Q: What is the target, and where is the site?

A: It is a lactococcin 972 family bacteriocin from Bacillota, or possibly one domain of it. The site combines strands and loops from the beginning of the chain with others from its second half.

Q: Here is the target sequence: MDNYNGLVRSEVLDQPSTQDGTALRKITSGSKDGGYWIRGTNSTKVISKYKHYKKAGRASVVNKYGEYRDGGWKKAGVFSSAQVRKTSSGNKAYYDHK

And here is the starting binder, a nanobody: EVQLVESGGGLVQPGGSLRLSCAASGRTSSIYRNGWFRQAPGKGRELVASIRAGDGSTYYPDSVEGRFTISRDNAKRMVYLQMNSLRAEDTAVYYCAAYVRLGKDMWRFYWGQGTQVTVSS

Computed backbone of the complex, before any changes:
Amino acid sequence: MDNYNGLVRSEVLDQPSTQDGTALRKITSGSKDGGYWIRGTNSTKVISKYKHYKKAGRASVVNKYGEYRDGGWKKAGVFSSAQVRKTSSGNKAYYDHK
Amino acid sequence: EVQLVESGGGLVQPGGSLRLSCAASGRTSSIYRNGWFRQAPGKGRELVASIRAGDGSTYYPDSVEGRFTISRDNAKRMVYLQMNSLRAEDTAVYYCAAYVRLGKDMWRFYWGQGTQVTVSS
């Protein structure tokens, strides 16, 4: 069991669907806090993948209903990966390291 | 910080009922959503009920819809899960959770330590 109480970094992944009624799917990646963070949404899922280069890393996601998925703590250099179904709003991705 | 303590788990026969309780303490006014999750041996932790603090709207996955009911008592700082028509597949450790906004882009889940529910004939 994982009682997570550490500091949580997040990025709100919702985008308004204003043109054509089509929500834009977007996956963003790059260096973040001494690690590499891949996060975003596709047509069906909220996605978070995070590895820290020197510390343990962890990725998680949540949707508007509070459905939560956690990739668990992984050693330095190993991606933690999580995904959950996307909702119309309230989608968030997280990473952490320790 | 939010602390959560579950109670009410136990052994029950198929078709029976249990009511789980979750006592919340600390900065409970910051709770955005409460939820109940369960984890069976060898499986991941899954949401079985959630309730939004602001408007009381609820959500249930299909596996428990119509059998489980989440509720809140704000005055007592309690969250409940009423479980009816229990089945063997409902056997799991049940966790109370609070989804809390700490800042503009700072969110956190807080978890209790869990209470065991066993459905066995």

How should I read the comparisons?

A: Every structure, and every gain, loss or tie, is a computational estimate rather than a measurement. Each mutant is built from and compared with the template, the best design so far. Numbering is sequential along each chain and follows no antibody scheme.

Q: What does Phe109Arg do in the binder's CDR3?

A: Phe109 rests against target Tyr68. The mutant ranks lower, and the model cannot place it reliably. A charged side chain is probably a poor substitute for that aromatic contact.

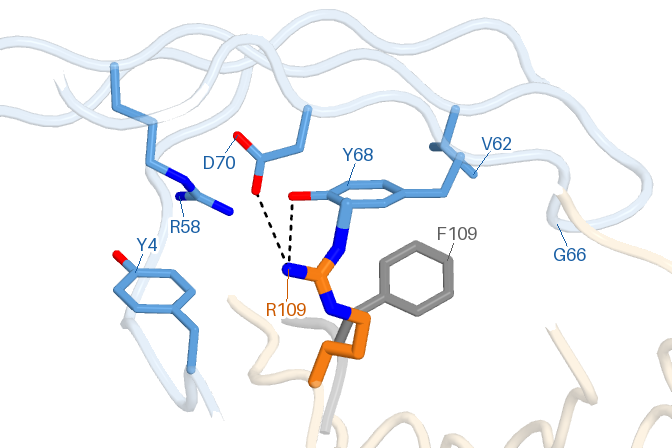
Phe109Arg, with the old side chain gray, the new one orange, and target residues including Val62 and Tyr68 blue. Only one of the repeated predictions is pictured each time, with dashes for its possible hydrogen bonds; the text follows the consensus of the predictions, so the two can differ.

Q: What about Ser50Asn + Tyr59Ile + Trp107Tyr + Tyr110Trp?

A: In CDR2, Ser50 hydrogen-bonds to the target's Tyr65 backbone, while Tyr59 contacts target Tyr65 and Glu67 and hydrogen-bonds to Glu67 and Arg85. In CDR3, Trp107 lies against target Lys92 and Tyr94, and Tyr110 against target Asn5. The combination is predicted to destabilize the complex. Its pose is uncertain, and no single mutation can be blamed.

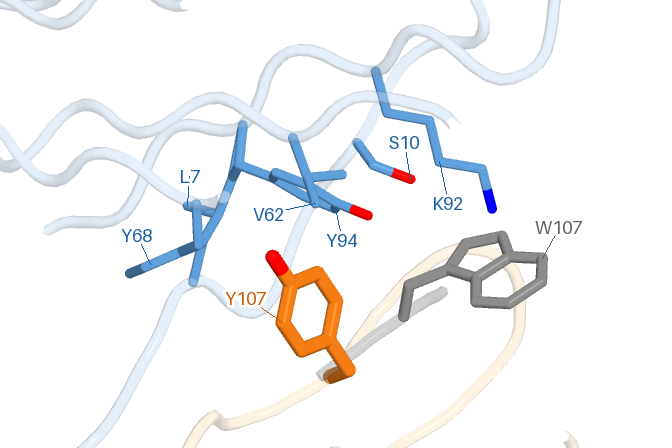
Trp107Tyr, with target residues including Lys92 and Tyr94.

Q: And Arg33Tyr + Tyr59Trp + Trp107Phe + Phe109Gln?

A: Arg33, in CDR1, hydrogen-bonds to the target's Lys64 backbone, and the three aromatic residues make the contacts just described. By the model, this mutant is less likely to bind. No dependable pose emerges, perhaps because contacts in all three loops change together.

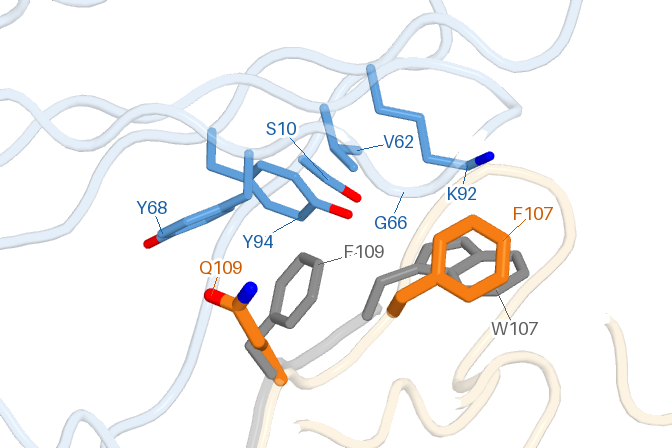
Trp107Phe + Phe109Gln overlaid on the template's pose, with target Tyr68, Lys92 and Tyr94.

Q: How does Arg33Lys fare alone?

A: It replaces the arginine that reaches the target's Lys64 backbone, and it ranks lower. Its placement is unclear. Lysine keeps the positive charge, so arginine's reach and multiple hydrogen-bond donors may be what matters.

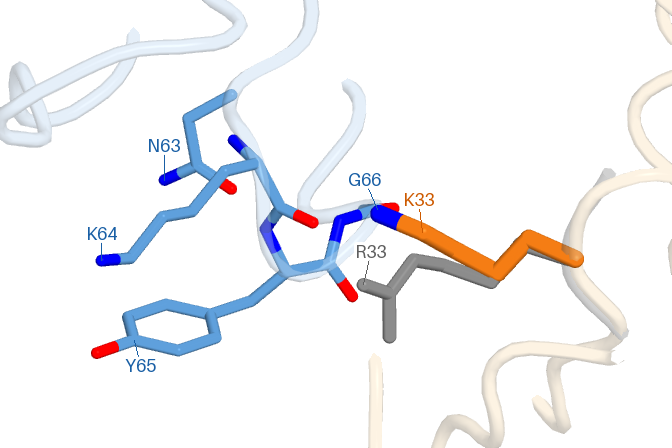
Arg33Lys overlaid on the template's pose, with target Lys64, Tyr65 and Gly66.

Q: What happens with Ser50Asp?

A: Ser50 bonds to the target's Tyr65 backbone. The mutation is predicted to destabilize the complex and leaves the pose unresolved. Serine's hydroxyl can donate a hydrogen bond, whereas charged aspartate cannot, which may explain the loss.

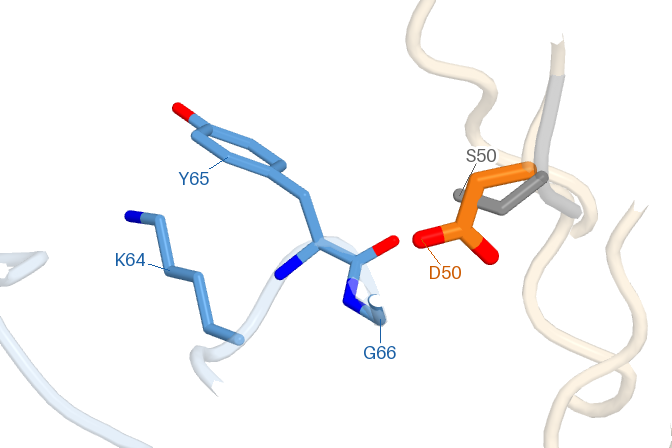
Ser50Asp overlaid on the template's pose, with target Lys64, Tyr65 and Gly66.

Q: And Tyr59Met?

A: Tyr59 engages target Tyr65, Glu67 and Arg85. The model finds the mutant less likely to bind and gives it no reliable position. Methionine presumably cannot replace a flat ring tipped with a hydrogen-bonding hydroxyl.

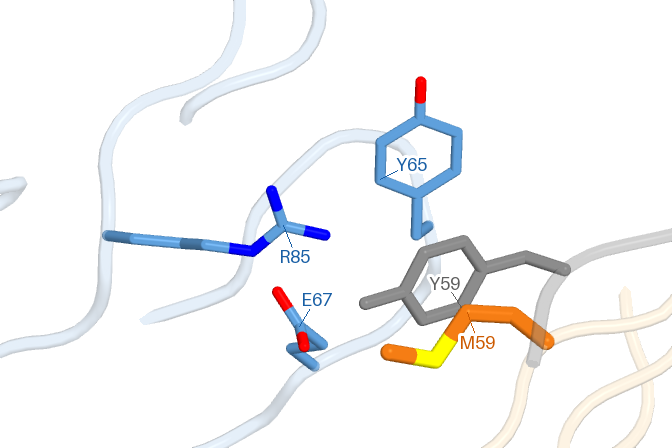
Tyr59Met, with target Tyr65, Glu67 and Arg85.

Q: What about Arg101Glu + Met106Ile in CDR3?

A: Arg101 has no consistent target contact, and Met106 leans on target Leu7. This mutant ranks higher and becomes the template. Glu101 grazes target Lys92, and Ile106 brushes target Leu7 and Val8. Binder Tyr59 stops packing against target Glu67, and binder Asp105 loses a backbone hydrogen bond to target Ser10. Swapping positive for negative charge near a lysine plausibly helps, but these faint contacts explain little, and neither mutation is isolated.

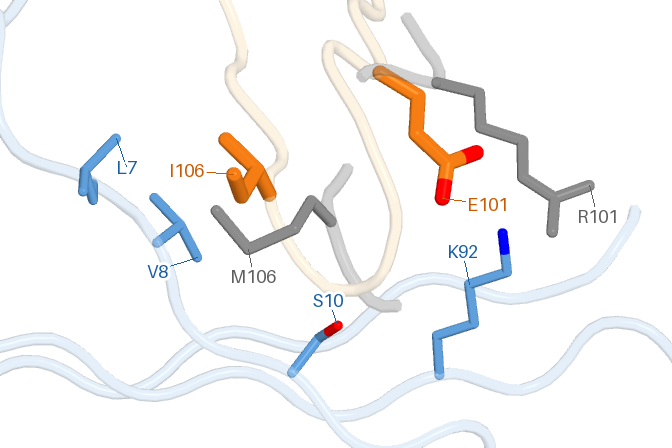
Arg101Glu + Met106Ile, with target Leu7, Val8, Ser10 and Lys92.

Q: What does Phe109Asn do to this template?

A: It removes the ring lying against target Tyr68, and the mutant ranks far lower. There is no trustworthy pose, but a small polar amide probably cannot supply the same hydrophobic surface.

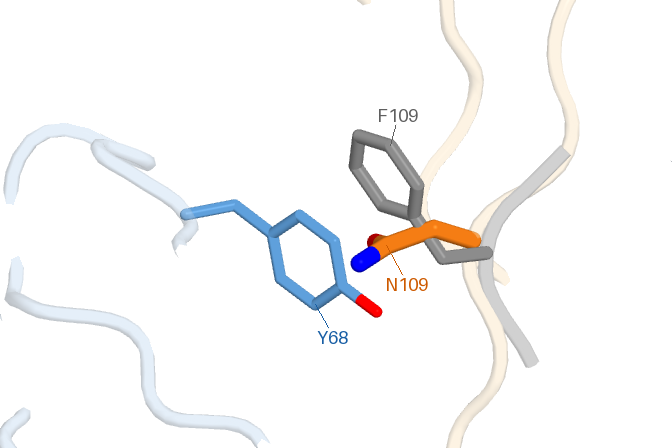
Phe109Asn overlaid on the template's pose, with target Tyr68.

Q: And Trp107Ala?

A: In this template, Trp107 contacts target Val8, Tyr68 and Tyr94, and its backbone hydrogen-bonds to that of Val8. The mutation is predicted to stabilize the complex and is carried forward. Ala107 keeps the backbone bond and the Tyr94 contact, while binder Asp105 regains its bond to target Ser10. Less bulk may let the loop settle along the target strand.

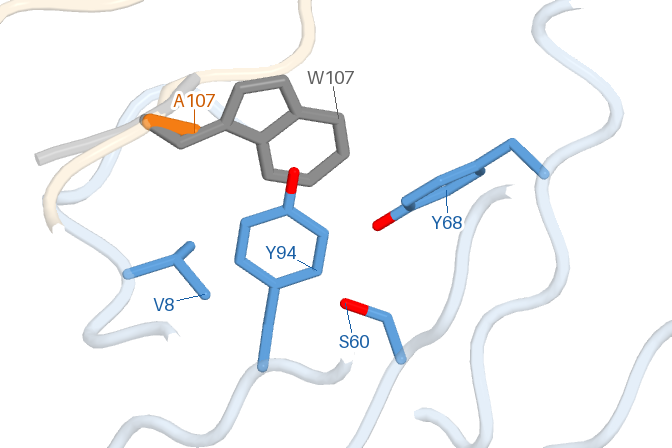
Trp107Ala, with target Val8, Tyr68 and Tyr94.

Q: How about Asp105Tyr + Arg108Lys, also in CDR3?

A: Asp105 bonds through its backbone to target Ser10. Arg108 hydrogen-bonds to the target's Asn5 backbone and lies along Gly6 and Leu7. The mutant ranks about the same, so the template stays. Tyr105 retains the Ser10 bonds, and Lys108 keeps the packing without the Asn5 bond. Position 105 may tolerate the swap because it works through its backbone.

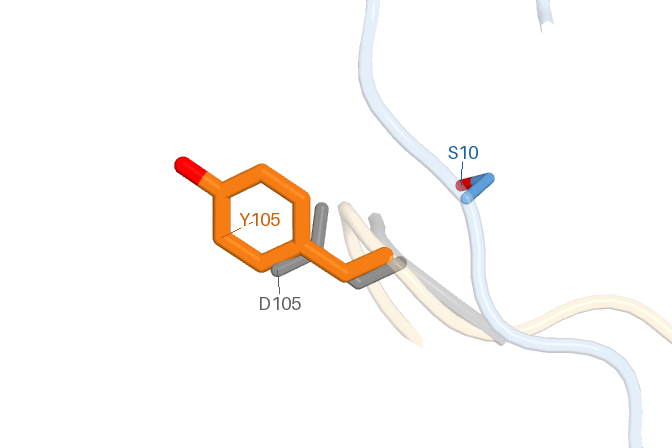
Asp105Tyr, with target Ser10.

Q: What comes of Lys104Arg + Asp105Tyr + Ile106Ala + Tyr110Ile?

A: Along CDR3, Lys104 grazes target Ser10, Asp105 bonds to it, Ile106 contacts target Leu7, and Tyr110 contacts target Asn5. By the model, the mutant is more likely to bind, and all four mutations enter the template. Those contacts persist, Arg104 also brushes target Val12, and binder Arg33 gains packing against target Tyr65. The overall fit may be better, though no one mutation can take the credit.

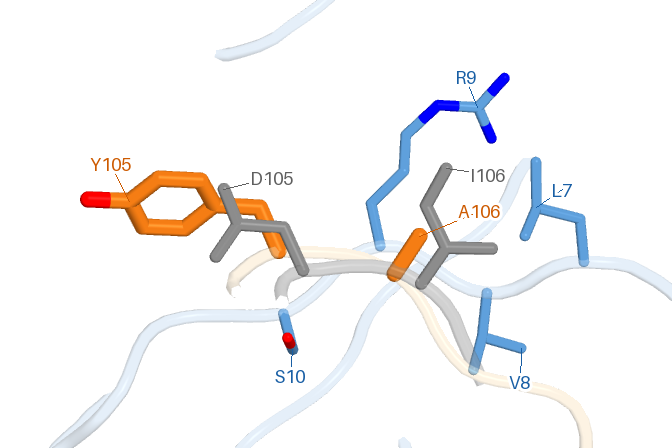
Asp105Tyr + Ile106Ala, with target Leu7 through Ser10.

Q: And Tyr59Arg + Tyr99Asp?

A: Tyr59 now rests on target Tyr65 and hydrogen-bonds to target Arg85. Tyr99, in CDR3, sits against target Gly66 and bonds to its backbone. The pair is predicted to destabilize the complex greatly, and the pose is uncertain. Losing two rings probably hurts, and Arg59 might also repel target Arg85.

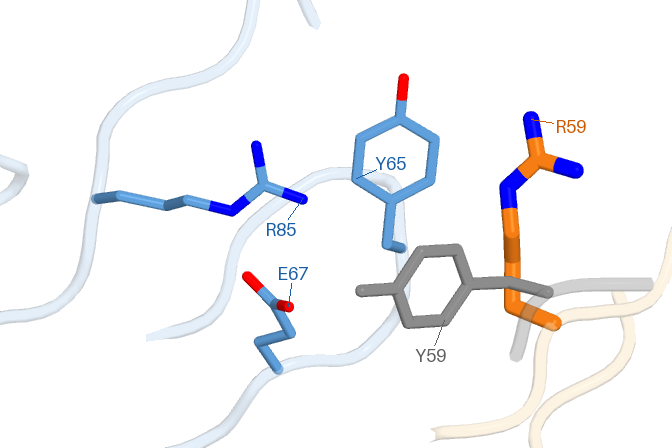
Tyr59Arg, with target Tyr65, Glu67 and Arg85.

Q: What about Tyr32Arg + Tyr59Gly?

A: Tyr32, in CDR1, only skims target Tyr94, while Tyr59 holds target Tyr65 and Arg85. This mutant ranks far lower and cannot be placed with confidence. Removing the side chain at 59 is a likely cause, although Arg32 may contribute.

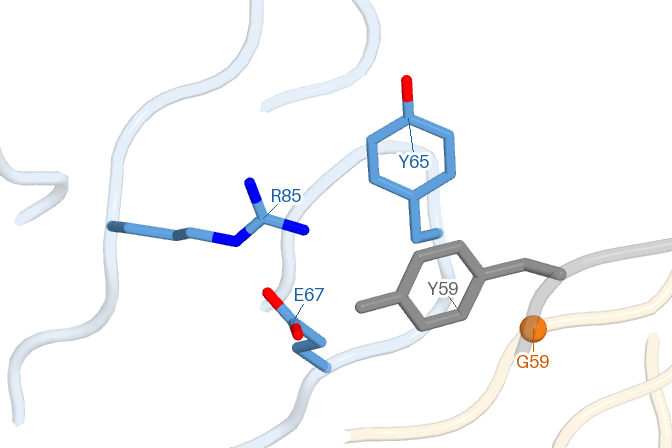
Tyr59Gly, with target Tyr65, Glu67 and Arg85.

Q: How does Tyr99Val + Phe109Tyr compare?

A: Tyr99 engages target Gly66, and Phe109 now nestles among target Val8, Tyr68 and Tyr94. The model rates the mutant less likely to bind. Val99 makes no lasting contact, Tyr109 loses target Val8, and binder Arg33 lets go of target Tyr65. Binder Leu102 gains a contact with target Leu7, and binder Ala106 a backbone bond to target Ser10, apparently without compensating. Valine may be too short, and the added hydroxyl may suit the hydrophobic patch poorly.

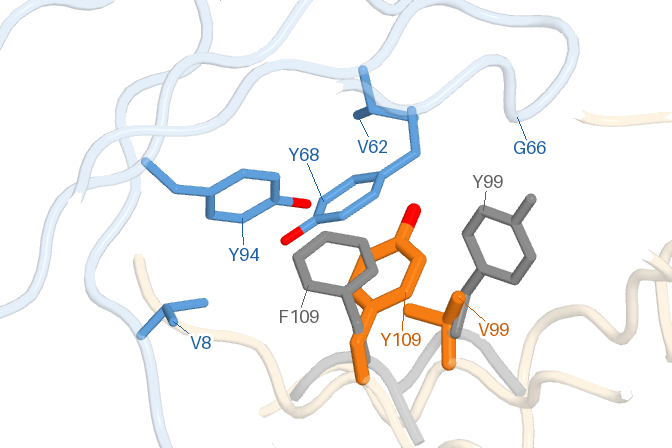
Tyr99Val + Phe109Tyr, with target Val8, Gly66, Tyr68 and Tyr94.

Q: And Phe109Leu alone?

A: Phe109 spans target Val8, Tyr68 and Tyr94, and with leucine the design ranks far lower. Leu109 reaches only Tyr68. Binder Arg45 also loses hydrogen bonds to target Met1 and Asn3, and binder Ile110 loses target Asn5. Hydrophobicity alone seems insufficient without the ring's size and shape.

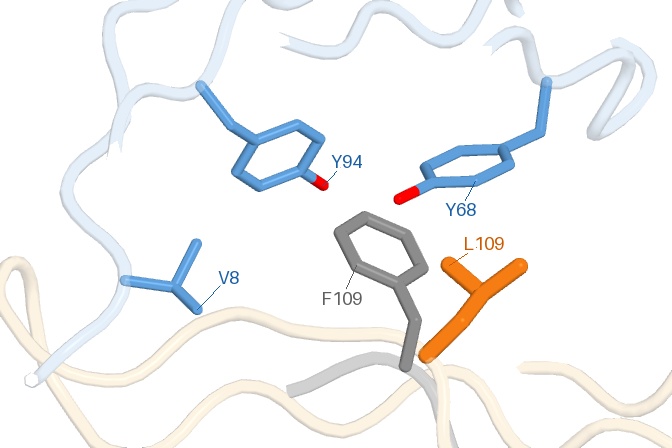
Phe109Leu, with target Val8, Tyr68 and Tyr94.

Q: What does Arg33His + Tyr59Asp + Tyr99Met + Arg104Val do?

A: Arg33 now bonds to the target's Lys64 and Tyr65 backbones and lies over Tyr65 and Gly66. Tyr59 engages target Tyr65 and Arg85, Tyr99 meets target Gly66, and Arg104 skims target Ser10 and Val12. A large destabilization is predicted, with no dependable pose. Changing three partners of the same target segment is the likely problem.

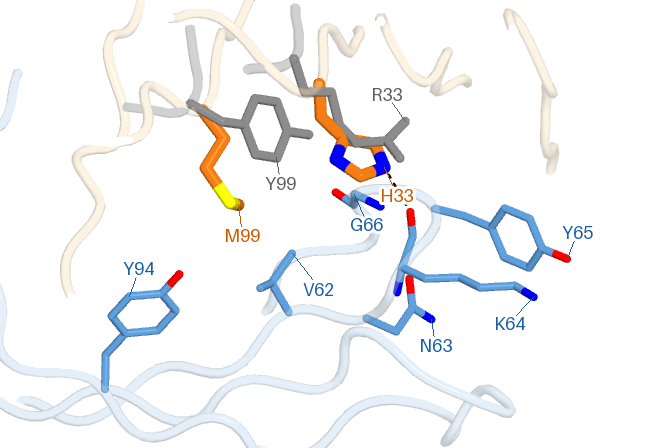
Arg33His + Tyr99Met, with target Val62 through Gly66 and Tyr94.

Q: And Arg33His + Ser50Ala?

A: Both original side chains hydrogen-bond to the target's backbone, Arg33 at Lys64 and Tyr65, and Ser50 at Tyr65. By the model, the mutant is far less likely to bind, and its position is unresolved. Histidine is shorter and alanine lacks a hydroxyl, so both anchors may be lost.

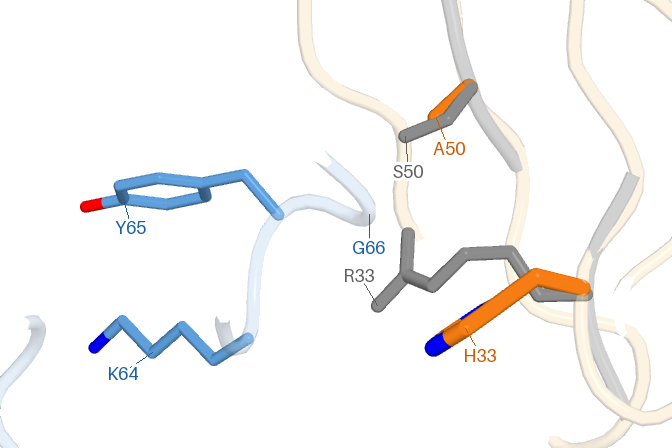
Arg33His + Ser50Ala overlaid on the template's pose, with target Lys64, Tyr65 and Gly66.

Q: What about Arg104Leu + Tyr105Asn + Arg108Leu + Ile110Thr?

A: Arg104 brushes target Ser10 and Val12, Tyr105 bonds to target Ser10, Arg108 lies along target Gly6 and Leu7, and Ile110 meets target Asn5. The mutant ranks lower. Leu104 grazes only Ser10, Asn105 keeps one of two Ser10 bonds, Leu108 shifts to Asn5 and Gly6, and Thr110 hydrogen-bonds to Asn5. In the binder's framework, Arg45 loses its bonds to target Met1 and Asn3, and Trp111 its bond to target Asn5. A looser modelled hold on the target's N-terminus may explain the drop.

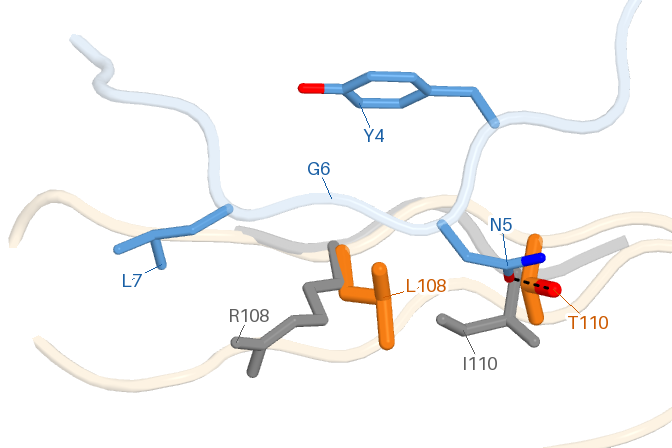
Arg108Leu + Ile110Thr, with target Tyr4 through Leu7.

Q: Which design is best overall?

A: It carries Arg101Glu + Lys104Arg + Asp105Tyr + Met106Ala + Trp107Ala + Tyr110Ile, all in CDR3. It ranks far higher than the start, and its interface is confidently predicted.

Its sequence is: EVQLVESGGGLVQPGGSLRLSCAASGRTSSIYRNGWFRQAPGKGRELVASIRAGDGSTYYPDSVEGRFTISRDNAKRMVYLQMNSLRAEDTAVYYCAAYVELGRYAARFIWGQGTQVTVSS

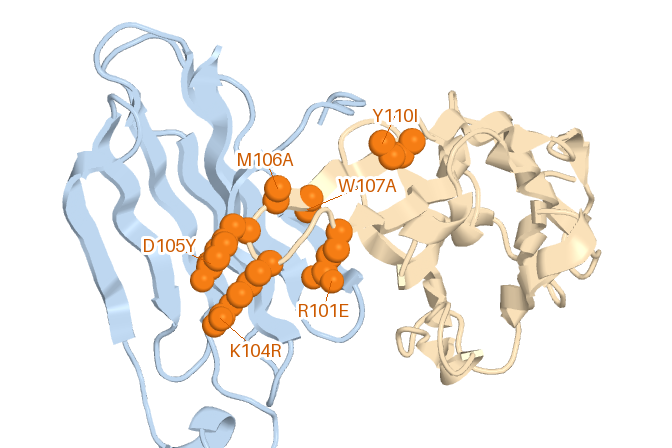
The whole final complex, with the target pale blue, the binder pale orange, and side chains that differ from the start as orange spheres.

Q: So what does this target want from a binder?

A: Around target Lys64 through Gly66, the predictions favor a long hydrogen-bond donor at binder Arg33, a small hydroxyl at Ser50, and rings that both pack and hydrogen-bond at Tyr59 and Tyr99, though Tyr99 is only changed in combinations. They also favor binder Phe109 against target Val8, Tyr68 and Tyr94. The framework contributes too: Phe37 and Leu47 cover target Gly66 through Tyr68, while Arg45, Trp111 and Gly112 hold the target's N-terminus.

In CDR3, the favored design pairs the backbone of positions 105 and 107 with target Ser10 and Val8, and a small alanine at 107 outranks tryptophan. Binder Glu101 forms a modelled salt bridge with target Lys92. The predictions argue against polar or aliphatic replacements for Phe109, aspartate at 50, and giving up Tyr59 or Arg33, even when the substitute is as similar as lysine is to arginine.